# Fitting a nanobody to a surface of acids and aromatics

Glutamates are comfortable in water, so a binder that covers them has to replace the hydrogen bonds it takes away. Tryptophans ask for close nonpolar contact instead. This site on a bacterial Pleckstrin homology domain-containing protein from Thermoactinomyces has both, and a single nanobody face must accommodate them.

Target sequence: MMNEGEDAGKMEKNRVENSAKHWEQIQKWLYEGEETIYTYGLLLDMVVLTTRRIVLIDRTLFGREKGILSIPYSRIDSIGLYVKGFWNRAHVLEIRTKGKTYELEFKRGTDCQGVYRWLSCLICE

Starting nanobody: EVQLVESGGGLVQTGDSLRLSCAASGSISSSSIMAWFRQAPGKQRELVARVSSKGNTAYADFAKVRFTISRDTAKQTVYLQMSSLRPEDTAVYYCAVIQKGSIYWGQGTQVTVSS

Computed backbone of the complex, before any changes:
Amino acid sequence: MMNEGEDAGKMEKNRVENSAKHWEQIQKWLYEGEETIYTYGLLLDMVVLTTRRIVLIDRTLFGREKGILSIPYSRIDSIGLYVKGFWNRAHVLEIRTKGKTYELEFKRGTDCQGVYRWLSCLICE
Amino acid sequence: EVQLVESGGGLVQTGDSLRLSCAASGSISSSSIMAWFRQAPGKQRELVARVSSKGNTAYADFAKVRFTISRDTAKQTVYLQMSSLRPEDTAVYYCAVIQKGSIYWGQGTQVTVSS
Repeated sequence: MMNEGEDAGKMEKNRVENSAKHWEQIQKWLYEGEETIYTYGLLLDMVVLTTRRIVLIDRTLFGREKGILSIPYSRIDSIGLYVKGFWNRAHVLEIRTKGKTYELEFKRGTDCQGVYRWLSCLICE
Repeated sequence: EVQLVESGGGLVQTGDSLRLSCAASGSISSSSIMAWFRQAPGKQRELVARVSSKGNTAYADFAKVRFTISRDTAKQTVYLQMSSLRPEDTAVYYCAVIQKGSIYWGQGTQVTVSS
């Protein structure tokens, strides 16, 4: 109970959502007619929700190498949102596909419930 | 080449409404997205809202309730209707056109909300 107040006070200052920098960065990776919906900060880089896919730009997905990964919404079997650690230190989005399960750790200040709700809508279409 | 001209900014009081307009000159793609971003002092430029050529919209969380984006395709113009303005909405507001792998920016219009 005491530790919850410490995290709440810092989340708003570290929010990394929808920055123009991230919006510019992702555009070169999208095809004609594909639209960016949101960009969200990860611990090391970002996750992008588009009209067709989730795009991950993350060093940890590739063993310390920086990389880009696309997961079409139609290829997602399930998603989960949970916390790791004793003090609820990390919010993790789990994305399960047929061949692999991805765990994405979010930066402080990211609206994790919002990410989950938006992604739920996109994969259930 | 696309050039963008914003208008409608100014000084207003808390609780006021303001409508921003942005016209694009030159040819824009039939698949373009028009958007508004803003940059408050000391902050990064961030999305406020965007609208596709088909009228589909998306909003940043802070804008969902109080702001409305709309688009007139014939005039190549995007609008941002802002209501219930607060001092934290003080920023330079930038028009953007997103097409062909790039974002094209306007020069920005200042919105200042006094208490």

Every structure and binding effect here comes from computation, and none has been measured in a laboratory. Numbering runs sequentially along each chain, without an antibody scheme. Mutations are always in the nanobody, and each variant is built on and compared with the incumbent, the best design so far.

## 1. I33L

With I33L in CDR1, predicted affinity increases. Both side chains lie against target E35, so the differently branched leucine may simply fit better. Elsewhere, binder A58 and D61 gain contact with target W118 and D111, respectively. This variant becomes the incumbent.

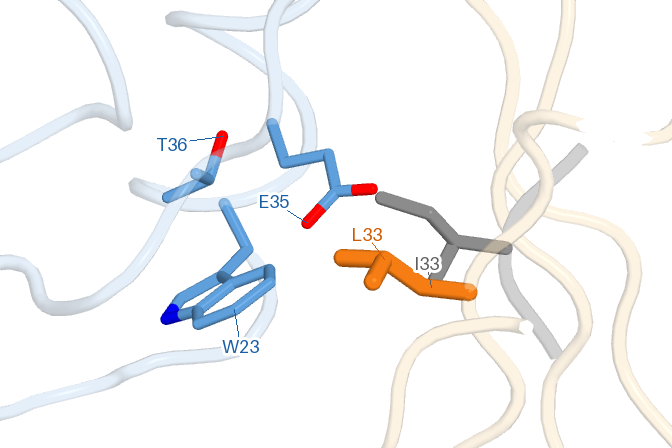
I33L near target W23, E35 and T36, with the old side chain gray, the new one orange and target residues blue. Dashes in these pictures mark polar contacts in a single prediction; some don't hold up in repeat predictions, and the text doesn't count them.

## 2. A58Y

A58Y, in CDR2, is predicted to bind better and is carried forward. Alanine touches target W118, while tyrosine reaches target I37 and Y38, plausibly covering more nonpolar surface. An unfavorable approach between binder D61 and target E17 also disappears.

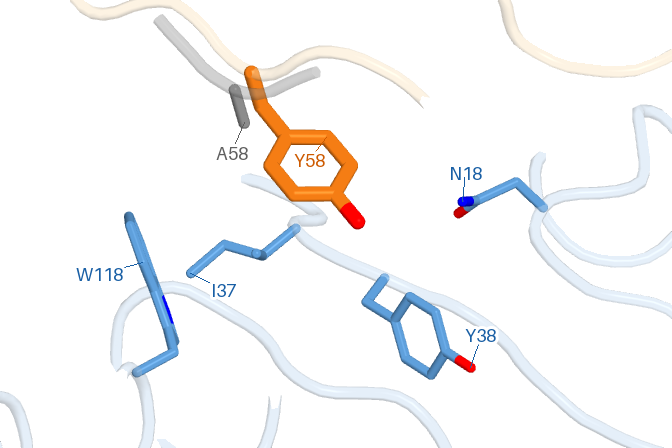
A58Y with target I37, Y38 and W118.

## 3. K100R

K100R leaves predicted affinity about the same. This CDR3 lysine has no consistent target contact, and arginine only grazes target E32, apparently too lightly for the opposite charges to matter. The incumbent stays.

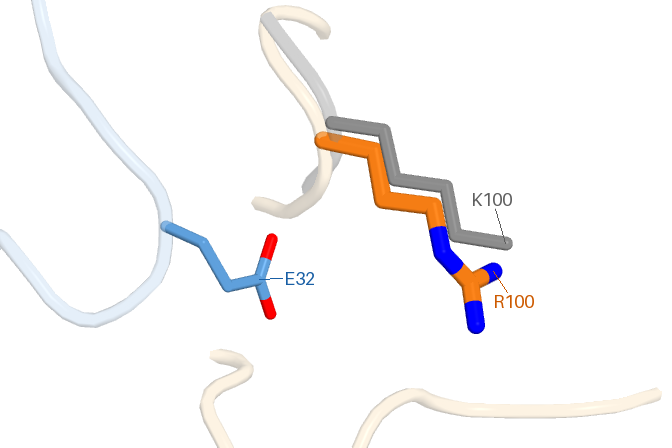
K100R with target E32.

## 4. S31H and S52N

The predicted effect of S31H in CDR1 with S52N in CDR2 is positive. Both serines only skim the target. H31 now rests on target E32 and G33, while N52 lies against target E35 and hydrogen-bonds to it.

Binder R50 also settles against E35, and a salt bridge from binder D61 to target R117 replaces one from binder K64 to target D111. Longer polar side chains seem to suit this acidic loop, though the credit cannot be divided. Both mutations join the incumbent.

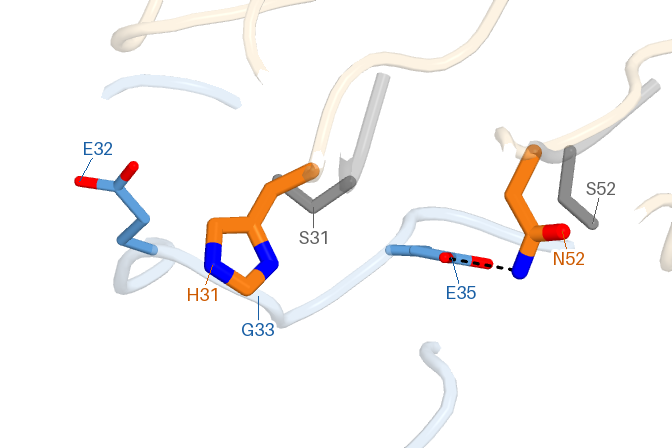
S31H and S52N with target E32, G33 and E35.

## 5. L33N and Y59V

Combining L33N with Y59V in CDR2 decreases predicted affinity. N33 hydrogen-bonds to target E35, and V59 loses the tyrosine's faint contact with target W118. Binder H31 and I98 also lose their close fit to target E32 and Q27. The new hydrogen bond may be a poor trade for leucine's nonpolar bulk, but either mutation could be responsible. Neither is kept.

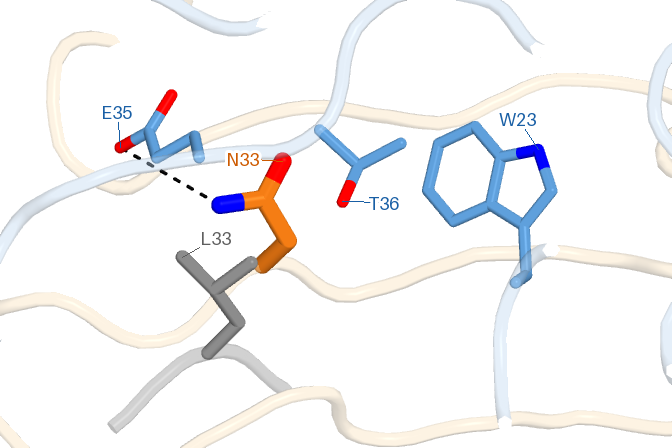
L33N with target W23, E35 and T36.

## 6. S102K

For S102K in CDR3, the predicted effect is neutral. Lysine, like serine, just brushes target Q27, so its charge probably stays in water. A hydrogen bond appears between binder H31 and target E32, but the incumbent holds.

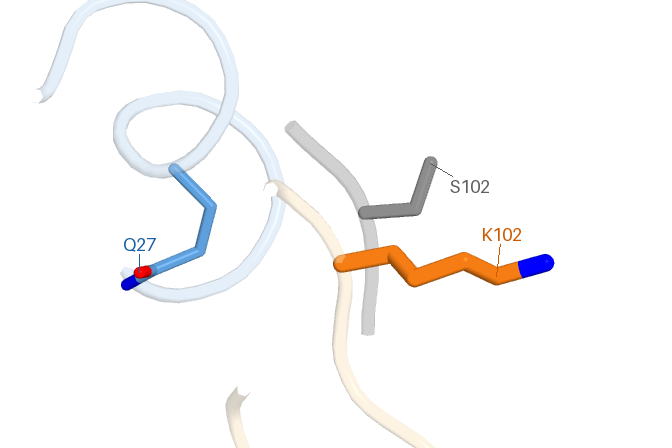
S102K with target Q27.

## 7. I103V

I103V is predicted to bind about as well as the incumbent, which remains. This CDR3 isoleucine touches target W23 and E24, whereas the shorter valine retains only E24. That contact with the tryptophan appears dispensable.

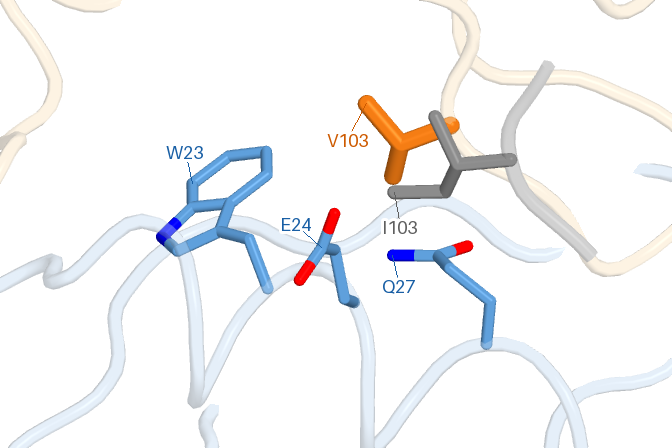
I103V with target W23, E24 and Q27.

## 8. Y59S and G101Y

With Y59S and the CDR3 mutation G101Y, predicted affinity is essentially unchanged. S59 gives up the light touch on target W118. Y101 leans on target K28, which glycine hardly reaches. Neither is adopted, but tolerating the loss of Y59 here suggests that L33N was the costlier part of variant 5.

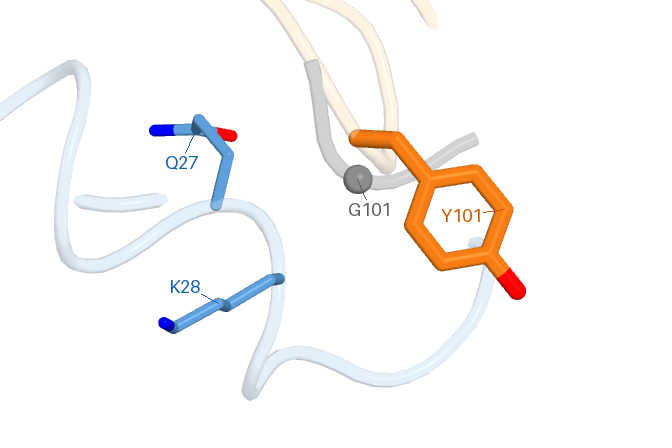
G101Y with target Q27 and K28.

## 9. G101R

G101R has a neutral predicted effect and is set aside. Arginine also lies against target K28, despite their like charges. With glycine, tyrosine and arginine all accommodated, this position seems to have little influence.

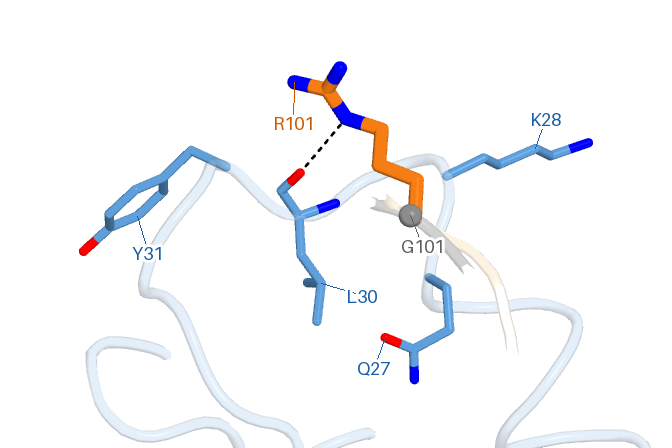
G101R with target Q27, K28, L30 and Y31.

## 10. L33M and R50S

L33M with R50S is predicted to bind far worse, and the pair is dropped. In the incumbent, CDR2 residue R50 lies against target W23 and E35, forms a salt bridge with E35 and hydrogen-bonds to the backbone of target T36. Serine has neither the reach nor the charge for this. The variant yields no reliable bound structure, and methionine's share of the loss is unknown.

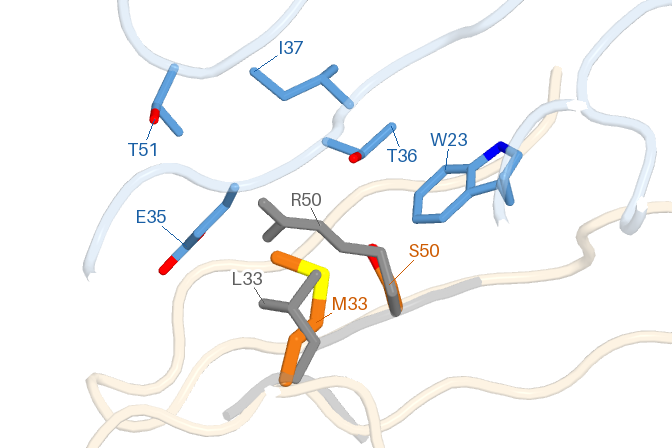
R50S and L33M laid onto the earlier design's pose, near target W23, E35 and T36.

## 11. H31Y and N52K

Predicted affinity decreases sharply with H31Y and N52K. Y31 keeps the contacts with target E32 and G33, and K52 exchanges a hydrogen bond for a salt bridge with target E35. Farther away, binder D61 loses its salt bridge to target R117 and approaches target D111, but that also happens in neutral variants 7 and 8. The contacts do not explain the loss, and the incumbent stands.

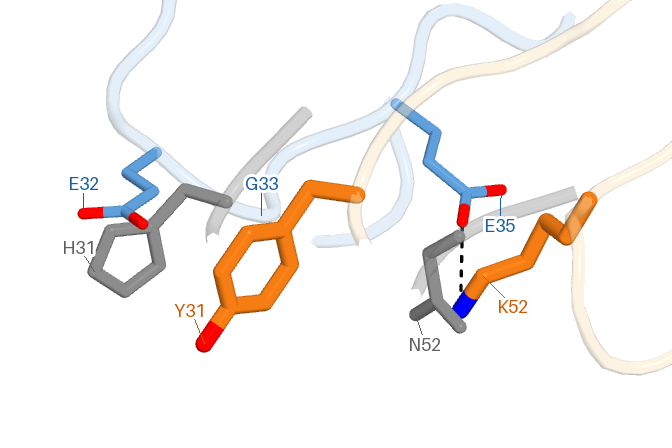
H31Y and N52K with target E32, G33 and E35.

## 12. L33H

L33H alone has a strongly negative predicted effect and is rejected. Histidine still touches target E35, but binder H31 loses contact with target G33. A rigid, polar ring may fit poorly in leucine's place and disturb the neighboring part of CDR1.

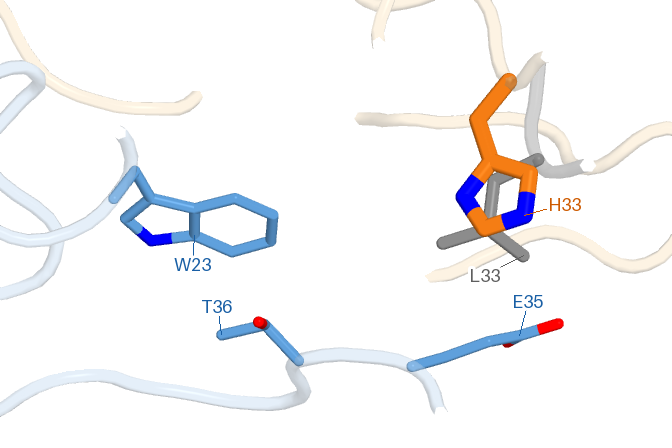
L33H with target W23, E35 and T36.

## 13. H31Q and Y58D

Together, H31Q and Y58D are predicted to bind much worse. Q31 hydrogen-bonds to the backbone of target G33 but loses E32. The incumbent's Y58 rests on target I37 and W118, while D58 only skims W118. A carboxylate beside this nonpolar patch is a plausible cost, though it is not tested alone. Both mutations are discarded.

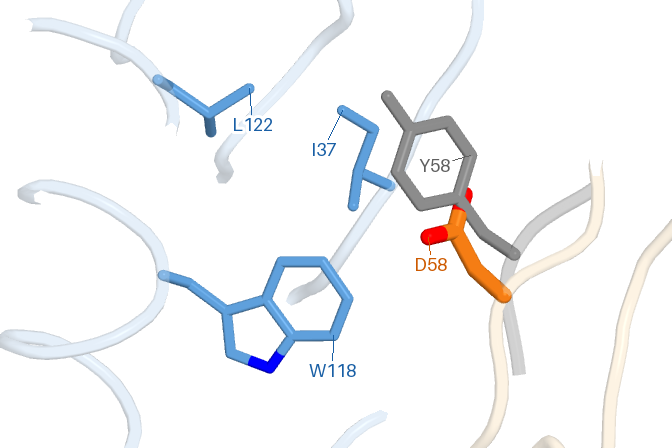
Y58D with target I37, W118 and L122.

## 14. R50Y and G101Y

R50Y with G101Y brings a large decrease in predicted affinity, and no dependable binding pose emerges. Since G101Y is tolerated in variant 8, suspicion falls on R50Y. Tyrosine offers bulk but cannot reproduce arginine's salt bridge with target E35. The incumbent is retained.

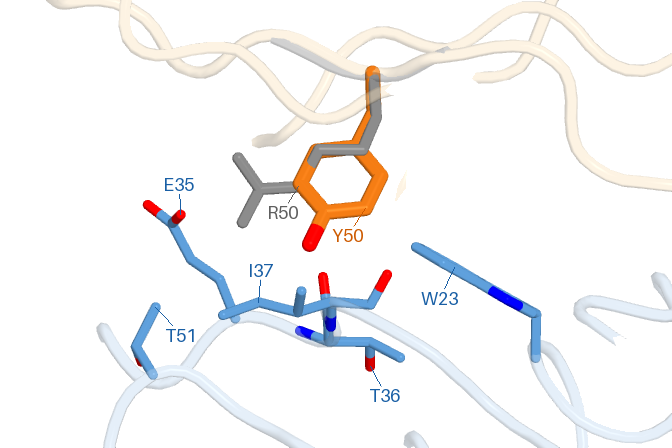
R50Y laid onto the earlier design's pose, near target W23, E35 and T36.

## 15. Y58S and I103M

Y58S with I103M is predicted to bind about equally well, so the incumbent stays. M103 preserves the contacts with target W23 and E24, while S58 merely brushes target I37 and W118. Unless methionine is compensating, the ring at 58 is not essential in this design. That points to aspartate's charge or H31Q as the trouble in variant 13.

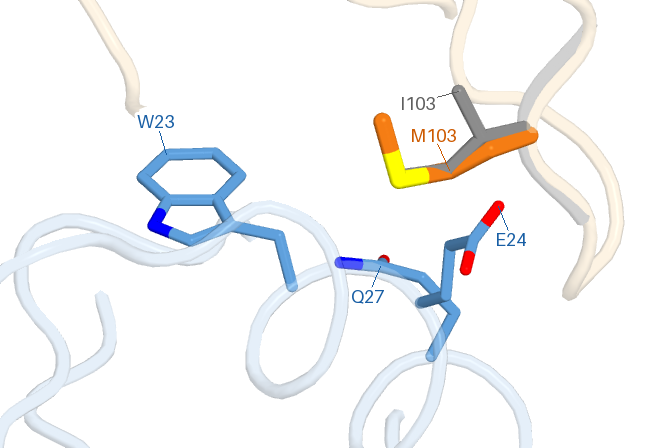
I103M with target W23, E24 and Q27.

## 16. L33R

The predicted effect of L33R is strongly negative, and it is not kept. Although leucine's neighbor is the acidic target E35, arginine here leaves the complex without a trustworthy pose. A long cation may crowd a glutamate already engaged by binder R50 and N52.

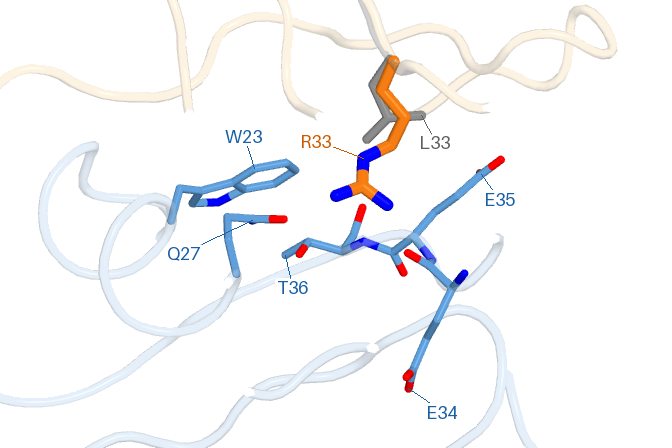
L33R laid onto the earlier design's pose, near target W23, E34 and E35.

## 17. R50V and I103H

With R50V and I103H, predicted affinity decreases greatly, and the binding arrangement is too uncertain to read contacts from. Valine cannot supply arginine's salt bridge or its hydrogen bond to the backbone of target T36. That likely matters, although histidine beside target W23 and E24 may contribute. The incumbent is unchanged.

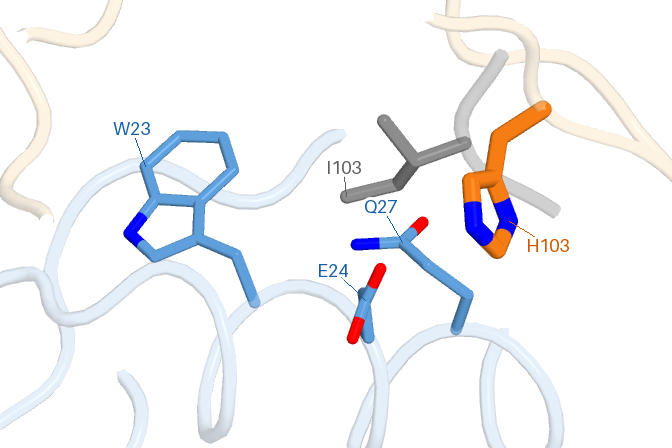
I103H laid onto the earlier design's pose, near target W23, E24 and Q27.

## What this target wants

The best design is variant 4, carrying S31H, I33L, S52N and A58Y. It is predicted to bind far better than the starting nanobody, with a confidently modelled interface.

Final sequence: EVQLVESGGGLVQTGDSLRLSCAASGSISSHSLMAWFRQAPGKQRELVARVNSKGNTYYADFAKVRFTISRDTAKQTVYLQMSSLRPEDTAVYYCAVIQKGSIYWGQGTQVTVSS

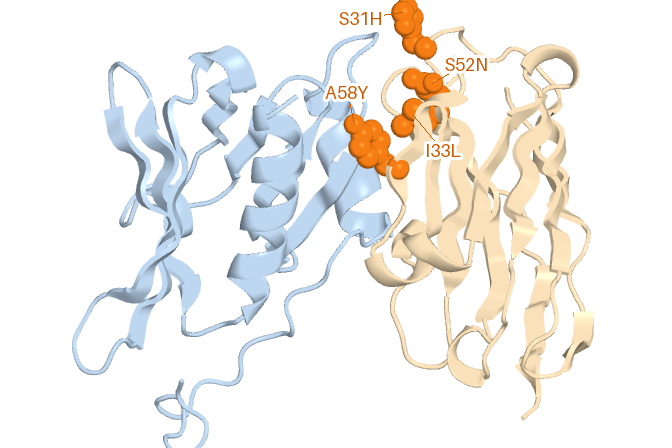
The whole final complex, with the target pale blue, the binder pale orange and side chains that differ from the start as orange spheres.

The predictions favor surrounding target E35 with complementary side chains: binder R50 for the salt bridge, N52 for a hydrogen bond and L33 for nonpolar contact. Alongside them, H31 covers target E32 and G33. Against target I37 and W118, they favor tyrosine over alanine at binder position 58, though serine is tolerated with I103M.

The framework carries much of the remaining interface, although those positions are never varied. Binder F37, L47 and W105, with I98 from CDR3, provide nonpolar bulk along the target helix spanning A20 to Q27. Binder R45 and L47 make backbone hydrogen bonds to target A20 and N18. Binder position 103 accepts the nonpolar side chains tried, and changes at 100 to 102 offer no predicted gain.

The predictions argue against polar or charged residues at 33 and, more tentatively, against an acid at 58 or combining Y31 with K52. Above all, they favor keeping R50, since every variant that replaces it, always alongside another mutation, is predicted to bind far worse.